# Redesigning a nanobody against a Hoeflea STAS/SEC14 protein

Our starting design is a 116-residue nanobody that sits against a largely hydrophobic face of a STAS/SEC14 domain-containing protein from Hoeflea. Every structure and binding effect here is a computational prediction; none comes from an experiment.

Target sequence: MITVLEGYPDDVLAVSFTGTVTANDYETVLVPETSRRVDQHGSIRLLCQMGPEFEAMAPGAMWSDTKLGLSRWSDFERLAFVSDVVWLRDAIMIFAPVLHYPVRTFANAELAQARAWVLEGK

Starting nanobody: QVQLQESGGGLVQAGGSLRLSCAASGNTSGIFAMGWYRQAPGKEREFVAGILGGLTGSADSVKGRFTISRDNAKNTVYLQMNSLKPEDTAVYYCAALDLEYIKSYWGQGTQVTVSS

This is the structural model for those sequences.
Amino acid sequence: MITVLEGYPDDVLAVSFTGTVTANDYETVLVPETSRRVDQHGSIRLLCQMGPEFEAMAPGAMWSDTKLGLSRWSDFERLAFVSDVVWLRDAIMIFAPVLHYPVRTFANAELAQARAWVLEGK
Amino acid sequence: QVQLQESGGGLVQAGGSLRLSCAASGNTSGIFAMGWYRQAPGKEREFVAGILGGLTGSADSVKGRFTISRDNAKNTVYLQMNSLKPEDTAVYYCAALDLEYIKSYWGQGTQVTVSS
């Protein structure tokens, strides 16, 4: 499940991932919210919360070069992950270098710091 | 759960070309990103090129010379290395990120040696 978090400017998309995140969650929540904001603002910042209730990404959602939301990854200014998941350090090493903008991780207790960082200069 | 196997390394003269392959086997349905990294003796491991969904990217030091591609039917990622230089000499590692099981995987590495 993907839920949009409130209390952020329109050019900052904050989401919470819980349970199993499916291709449908991507296509019905993340892609439309990203596309609308990028179309209106040019580039946006993303905060993604993957707390203790986040379990997995569903099979098949990750193998598509046709997924519109994935093509938008180059349209972000900043990407913040808020999670206590230990593997995130290795994950950042693998995928963040493909991206040409800052990517940071924050602990669950550091949500306020993550919010401050994605709002920096706004 | 996922095994990564690199191949295609070897000895090549400067200006030459090599194509590295990284075949993923096992339960690959959750693989989100794949990429190539390299480590020369006495240096830190550095990013070379990667695929994230439909996006590709490469390090500035190899931009224009190295191209990453993917064959989804074979669960295989390729690194085409052209115009090789002696400074490209390193062990090349394949890496994958699986978000279904929240795990990262690394291959054993393949040696690339570029002679002058």

Residues are numbered sequentially along each chain, without an antibody numbering scheme. CDR1 lies against the target's Met62, Trp63 and Trp73, CDR2 covers its Trp73, Phe95 and Val98, and CDR3 reaches from its Phe54–Pro59 loop to the helix carrying Trp87. The binder's framework Tyr37 hydrogen-bonds to the target backbone at Met93 and Ile94. Each set of mutations is made on the best nanobody so far, the working design, and compared with it.

1. Binder Ser29, in CDR1, makes a backbone hydrogen bond to target Trp63, while binder Gly57, in CDR2, grazes target Val98. Do p.Ser29Asp and p.Gly57Ala leave affinity intact? No, predicted affinity drops, and both are discarded. The variant has no reliable pose, so contacts cannot tell us why.

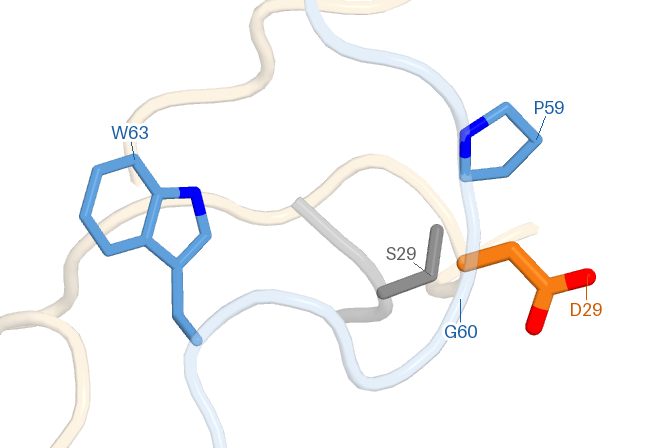
Close-up of p.Ser29Asp near target Pro59, Gly60 and Trp63, with the old side chain gray, the new one orange and target residues blue. Each close-up shows one of several predicted models, with close polar atoms joined by dashes; the text follows the consensus of the predictions, so the two can differ.

2. Binder Gly57 hardly meets target Val98, and CDR3's Ser104 only brushes target Asp90 and Ile94. What happens if we go with p.Gly57Val and p.Ser104Lys? Predicted binding improves, making this the working design. Val57 packs on target Ile94, Phe95 and Val98, and Lys104 lies against target Trp87. The pose shifts: binder Phe32 trades target Trp73 for Trp87 and Leu88, binder Phe47 gains target Ile94, and binder Tyr37 loses its hydrogen bonds. Better hydrophobic packing probably outweighs that loss, though neither mutation can claim sole credit.

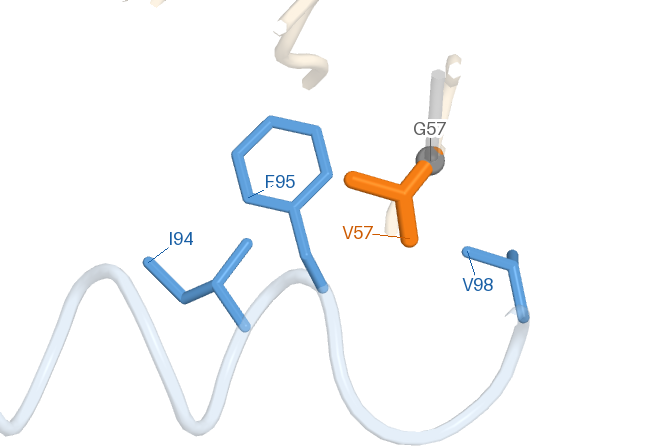
p.Gly57Val beside target Ile94, Phe95 and Val98, with the old binder laid onto the new pose.

3. In CDR2, Gly50 skims target Phe95. In CDR3, Leu97 rests on target Trp87, and Leu99 packs on target Met57 and Leu88 while sharing a backbone hydrogen bond with that methionine. Does the p.Gly50Asn, p.Leu97Ser, p.Leu99Met variant hold on more tightly? Seemingly not; its predicted grip loosens sharply, and we set it aside. No dependable pose emerges. Crowding at position 50 or disturbed CDR3 packing could be responsible.

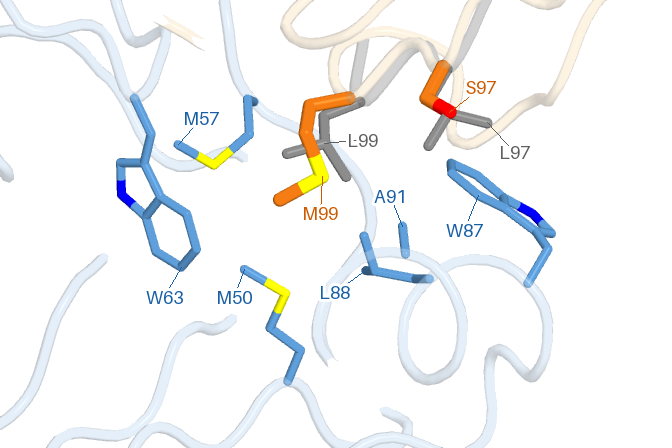
p.Leu99Met and p.Leu97Ser among target Met57, Trp87, Leu88 and Ala91.

4. Binder Gly50 and Thr56 lightly touch target Phe95 and Val98, respectively, and binder Lys104 leans on target Trp87. Do p.Gly50Ile, p.Thr56Met and p.Lys104Tyr represent an improvement? No, the prediction is a large regression, so none is kept. The pose is uncertain. Both polar and nonpolar replacements for Gly50 have now fared badly, hinting at limited room, although each came with other mutations.

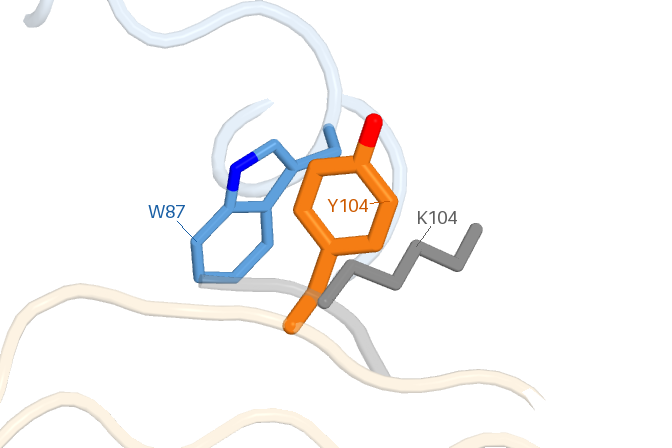
p.Lys104Tyr next to target Trp87, with the variant laid onto the earlier design's pose.

5. In CDR1, Gly30 has no steady contact and Ile31 just reaches target Trp63. Do p.Gly30Asp and p.Ile31Val strengthen, weaken or preserve binding? They weaken it greatly, by this estimate, and are dropped. Asp30 packs on target Pro59 and hydrogen-bonds to the backbone of target Gly60, Ala61 and Met62. However, Val31 makes no lasting contact, and binder Phe32 leaves target Trp87. The new bonds may hold CDR1 in a position that compromises aromatic packing.

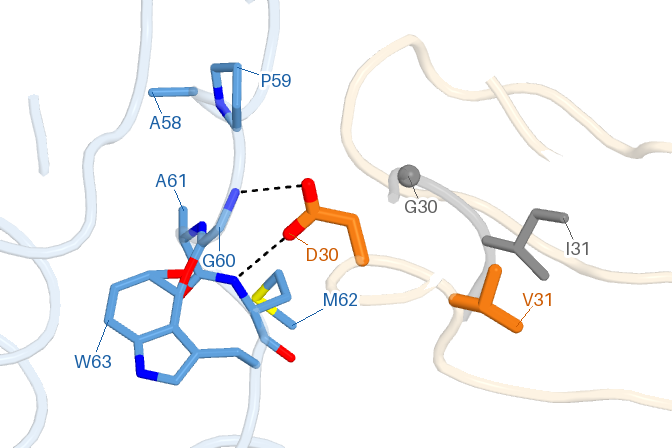
p.Gly30Asp and p.Ile31Val along the target stretch from Ala58 to Trp63.

6. Binder Ser29 now grazes target Pro59 and Trp63, CDR2's Leu55 sits on target Val98, and binder Leu99 sits against target Met57 and Leu88. Does affinity survive p.Ser29Arg, p.Leu55Ile and p.Leu99Phe? No, computed affinity falls, and the working design stands. Arg29 packs on target Pro59, Ile55 adds target Leu70, and Phe99 adds target Met50 and Met62. Binder Ile102 gains target Ala56, but binder Phe32 loses target Leu88. Perhaps the bulkier ring at 99 edges Phe32 off their shared partner.

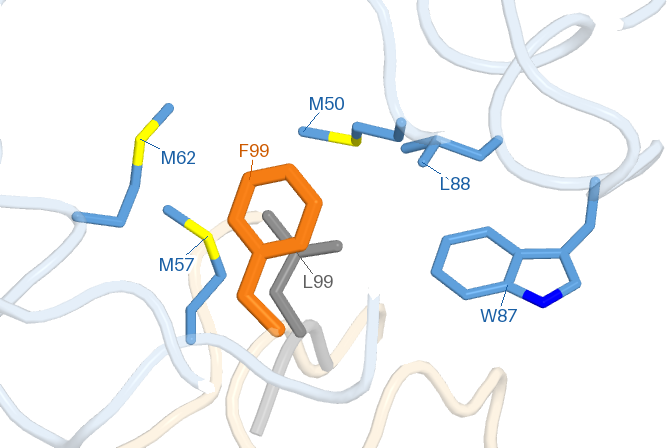
p.Leu99Phe among target Met50, Met57, Met62 and Leu88.

7. Binder Ser29 skirts target Pro59 and Trp63, binder Gly30 has no stable partner, and CDR3's Lys103 brushes target Trp87. What happens with p.Ser29Asp, p.Gly30Asn and p.Lys103Arg? Modelled binding gets weaker, so we leave them behind. Asp29 and Arg103 remain peripheral, while Asn30 packs on target Met57 and hydrogen-bonds to the backbone of target Met57, Ala58 and Gly60. As in design 5, binder Phe32 loses target Trp87, suggesting that tethering position 30 to this loop is a poor trade.

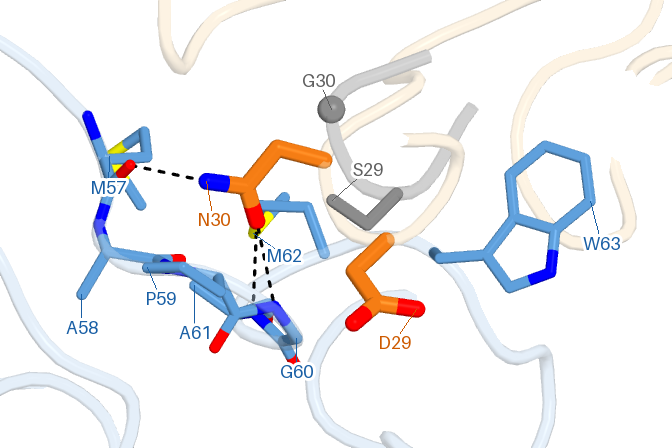
p.Gly30Asn and p.Ser29Asp beside the target stretch from Met57 to Trp63.

8. Binder Ser29 makes glancing contact with target Pro59 and Trp63, and binder Leu55 packs on target Val98. Does the p.Ser29Gly, p.Leu55Asn variant hold the target more tightly? Seemingly yes, in the prediction, and it becomes the working design. Gly29 grazes target Pro59, Asn55 touches target Leu70 as well as Val98, and binder Ala33 settles onto target Phe95. Glycine's flexibility may help CDR1 seat itself. Reaching Leu70 is unlikely to be the whole explanation, since Ile55 did that too.

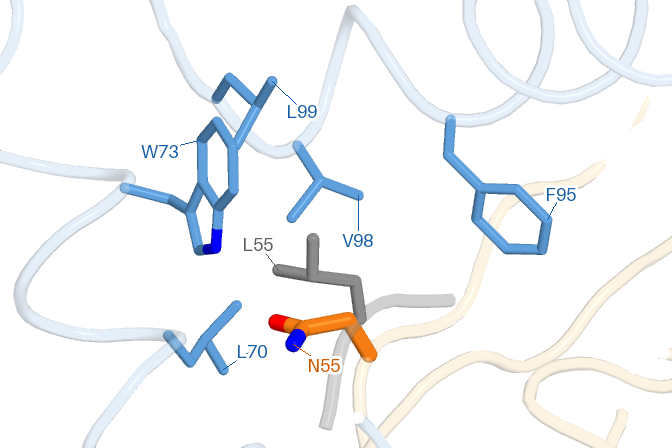
p.Leu55Asn near target Leu70, Phe95 and Val98.

9. Binder Leu97 lies on target Trp87, and binder Leu99 on target Met57 and Leu88. Are p.Leu97Tyr and p.Leu99Gly an improvement? No, computed binding regresses badly, and neither goes forward. Tyr97 adds target Ala91, binder Val57 gains target Pro97, and binder Ile102 gains target Trp87. Gly99 keeps the backbone hydrogen bond but gives up the leucine's packing, a loss the additions apparently cannot offset.

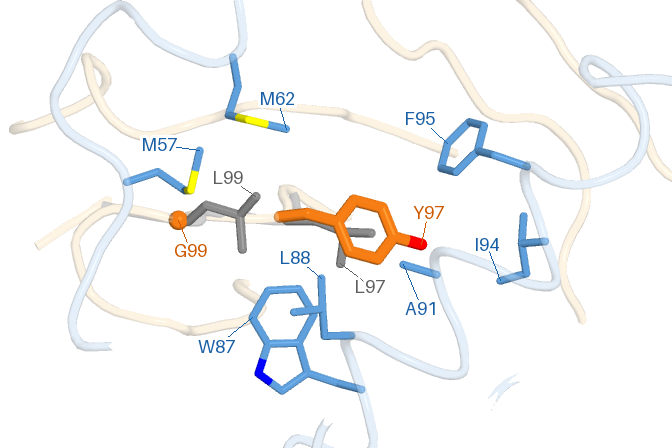
p.Leu99Gly and p.Leu97Tyr near target Met57, Trp87, Leu88 and Ala91.

10. Further along CDR3, Glu100 rests on target Pro59, and Ile102 on target Phe54 and Val85. Would p.Glu100Lys and p.Ile102His strengthen, weaken or preserve binding? They weaken it markedly, by this estimate, and are rejected. With no trustworthy pose, we can only suspect the charge reversal or the placement of a polar ring against a nonpolar patch.

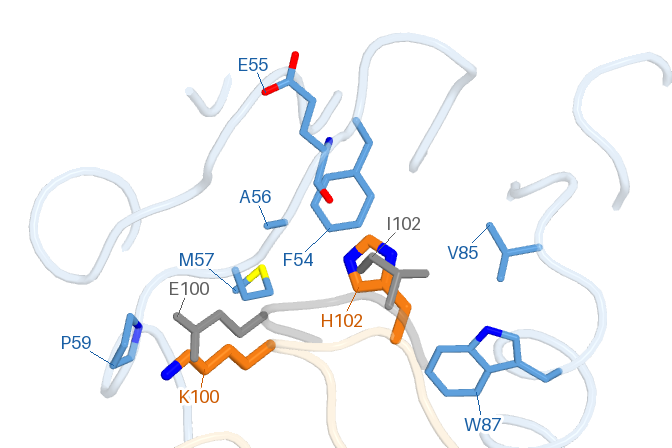
p.Ile102His and p.Glu100Lys near target Phe54, Pro59 and Val85.

11. CDR2's Gly53 has no steady contact, whereas binder Leu99 packs on target Met57 and Leu88. Do p.Gly53Ala and p.Leu99Gly leave affinity intact? No, predicted affinity drops steeply, and the working design is unchanged. Ala53 scarcely reaches target Asp65, and Gly99 again retains only its backbone hydrogen bond. Two large losses sharing this glycine suggest that the leucine side chain matters.

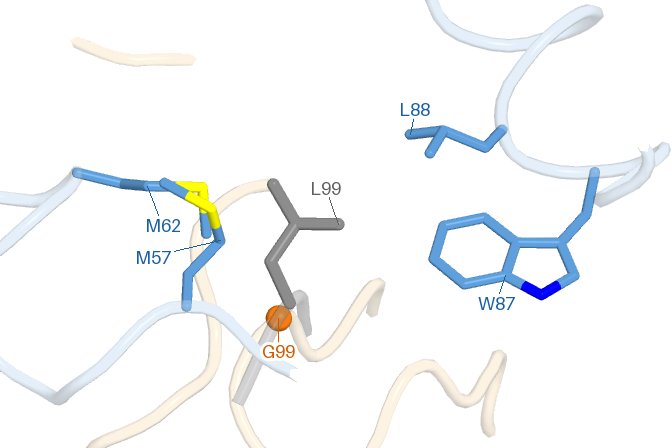
p.Leu99Gly beside target Met57, Met62, Trp87 and Leu88.

12. Neither binder Ile31 nor Gly53 consistently touches the target in the working design. What happens if we choose p.Ile31Arg and p.Gly53Ala? Binding is predicted to get much weaker, and both are discarded. The variant cannot be placed with confidence, and the earlier contacts offer no explanation. These residues may influence the shape of their loops.

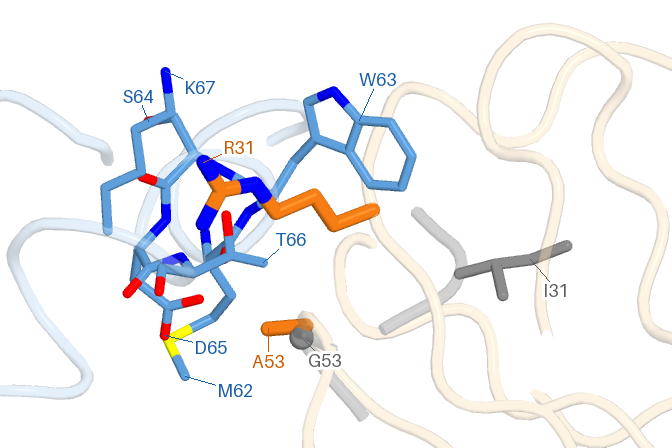
p.Ile31Arg and p.Gly53Ala near target Met62 through Lys67, with the variant laid onto the earlier design's pose.

13. CDR2's Leu52 packs on target Phe95, while binder Leu97 packs on target Trp87 and binder Lys103 brushes it. Does the p.Leu52Ile, p.Leu97Asp, p.Lys103Asn variant grip more tightly? Seemingly yes, as modelled, and all three enter the working design. Each new residue keeps its predecessor's partner, so contacts do not explain the gain. Isoleucine preserves a nonpolar match for the phenylalanine ring, and the tolerance of aspartate suggests that position 97 need not be hydrophobic.

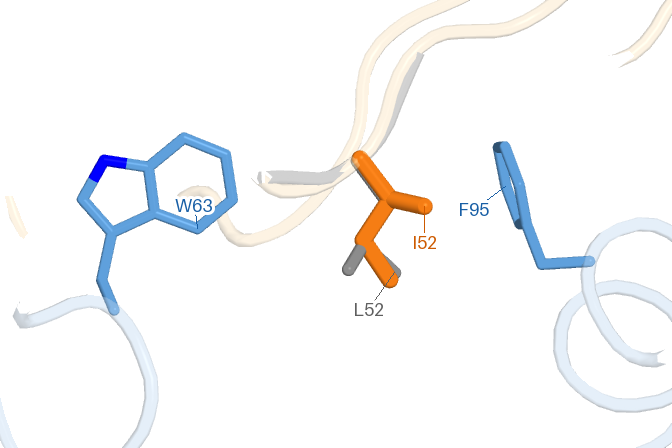
p.Leu52Ile near target Trp63 and Phe95.

14. Binder Phe32 nestles against target Trp63, Trp87 and Leu88, and binder Asn55 against target Leu70 and Val98. Do p.Phe32Tyr and p.Asn55Met improve binding? No, they bring a large predicted regression and are not retained. No convincing pose is found. Tyrosine's hydroxyl could be costly to bury among those nonpolar side chains, but the methionine may also contribute.

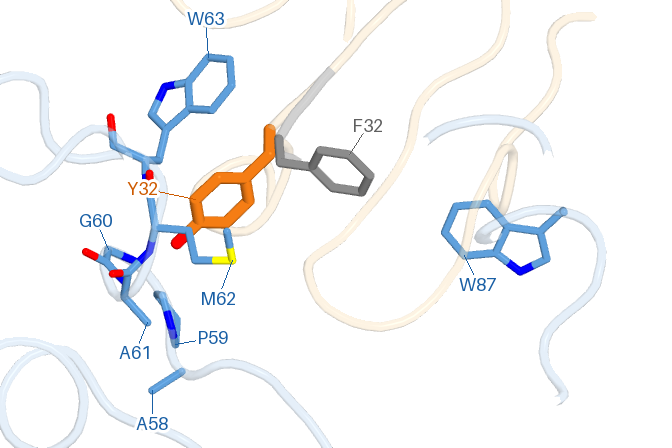
p.Phe32Tyr near target Met62, Trp63 and Trp87, with the variant laid onto the earlier design's pose.

15. Binder Ile31 grazes target Trp63, binder Phe32 packs on target Trp63, Trp87 and Leu88, and binder Ile102 covers target Phe54, Ala56 and Val85. Do p.Ile31Leu, p.Phe32Met and p.Ile102Val strengthen, weaken or preserve binding? They weaken it severely, by this estimate, so we keep none. The pose is unresolved. All three remain hydrophobic, which suggests that shape and size matter too.

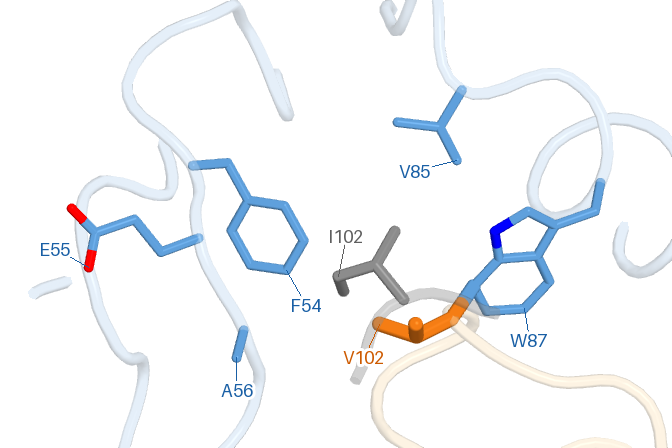
p.Ile102Val near target Phe54, Ala56 and Val85.

16. Binder Phe32 bridges target Trp63, Trp87 and Leu88, and binder Ile52 meets target Phe95. Is affinity intact after p.Phe32Met and p.Ile52Val? No, computed affinity plunges, and the pair is dropped. Again there is no reliable pose. Methionine lacks the flat ring that plausibly suits the two tryptophans, and valine may be too short to meet Phe95 well.

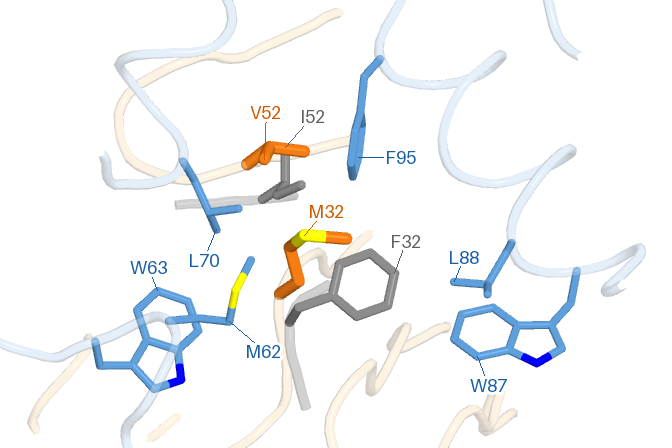
p.Phe32Met and p.Ile52Val among target Trp63, Trp87, Leu88 and Phe95.

17. In CDR2, Ile51 skims target Phe95 and Gly53 has no regular partner. What happens to binding with p.Ile51Val and p.Gly53Asp? Nothing really; the prediction is roughly unchanged, and the working design stays. Val51 still skims Phe95, while Asp53 packs on target Gly69 and Leu70 and hydrogen-bonds to the latter's backbone. Position 53 can evidently accept a side chain, though the cost of shedding water from aspartate may cancel its new contacts.

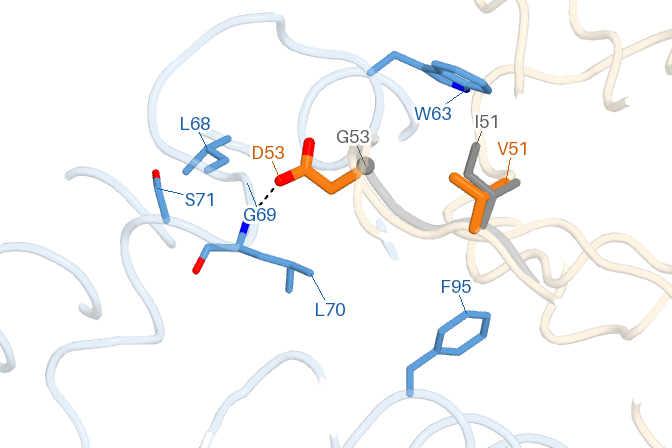
p.Gly53Asp and p.Ile51Val near target Gly69, Leu70 and Phe95.

The best overall is design 13, with a confidently modelled interface and far better predicted binding than the start. It carries p.Ser29Gly, p.Leu52Ile, p.Leu55Asn, p.Gly57Val, p.Leu97Asp, p.Lys103Asn and p.Ser104Lys.

Final nanobody: QVQLQESGGGLVQAGGSLRLSCAASGNTGGIFAMGWYRQAPGKEREFVAGIIGGNTVSADSVKGRFTISRDNAKNTVYLQMNSLKPEDTAVYYCAADDLEYINKYWGQGTQVTVSS

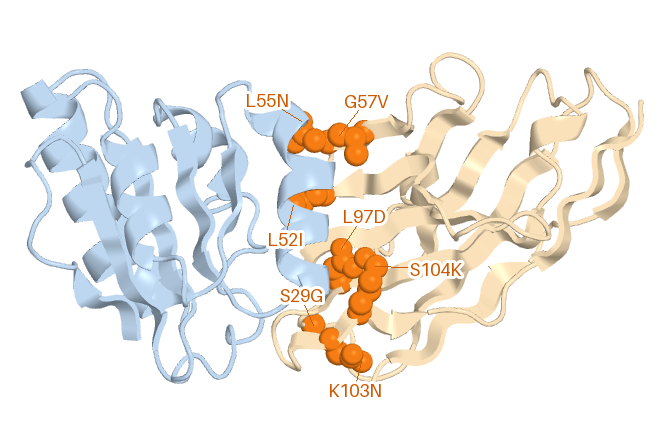
The whole final complex, with the target pale blue, the binder pale orange and side chains that differ from the start shown as orange spheres.

What does this target want from a binder? The predictions favor well-fitted nonpolar side chains at the core, with the caveat that no mutation was tested alone. They favor phenylalanine at binder position 32, against target Trp63, Trp87 and Leu88; leucine at 99, against target Met57 and Leu88; and isoleucine at 102, against target Phe54, Ala56 and Val85. Compact nonpolar binder residues, Ala33, Ile52 and Val57, cover target Phe95, while the framework's Tyr37 and Phe47 cover target Ile94.

Polar side chains appear to suit the surrounding positions: binder Asn55 by target Leu70 and Val98, binder Asp97 and Lys104 by target Trp87, and binder Glu100 by target Pro59. The predictions also favor glycine at binder positions 29, 30 and 50, and keeping Ile31. They argue against replacing binder Phe32, stripping the side chain from binder Leu99, and adding contacts to the target's loop around Pro59 when those come at the expense of Phe32's packing.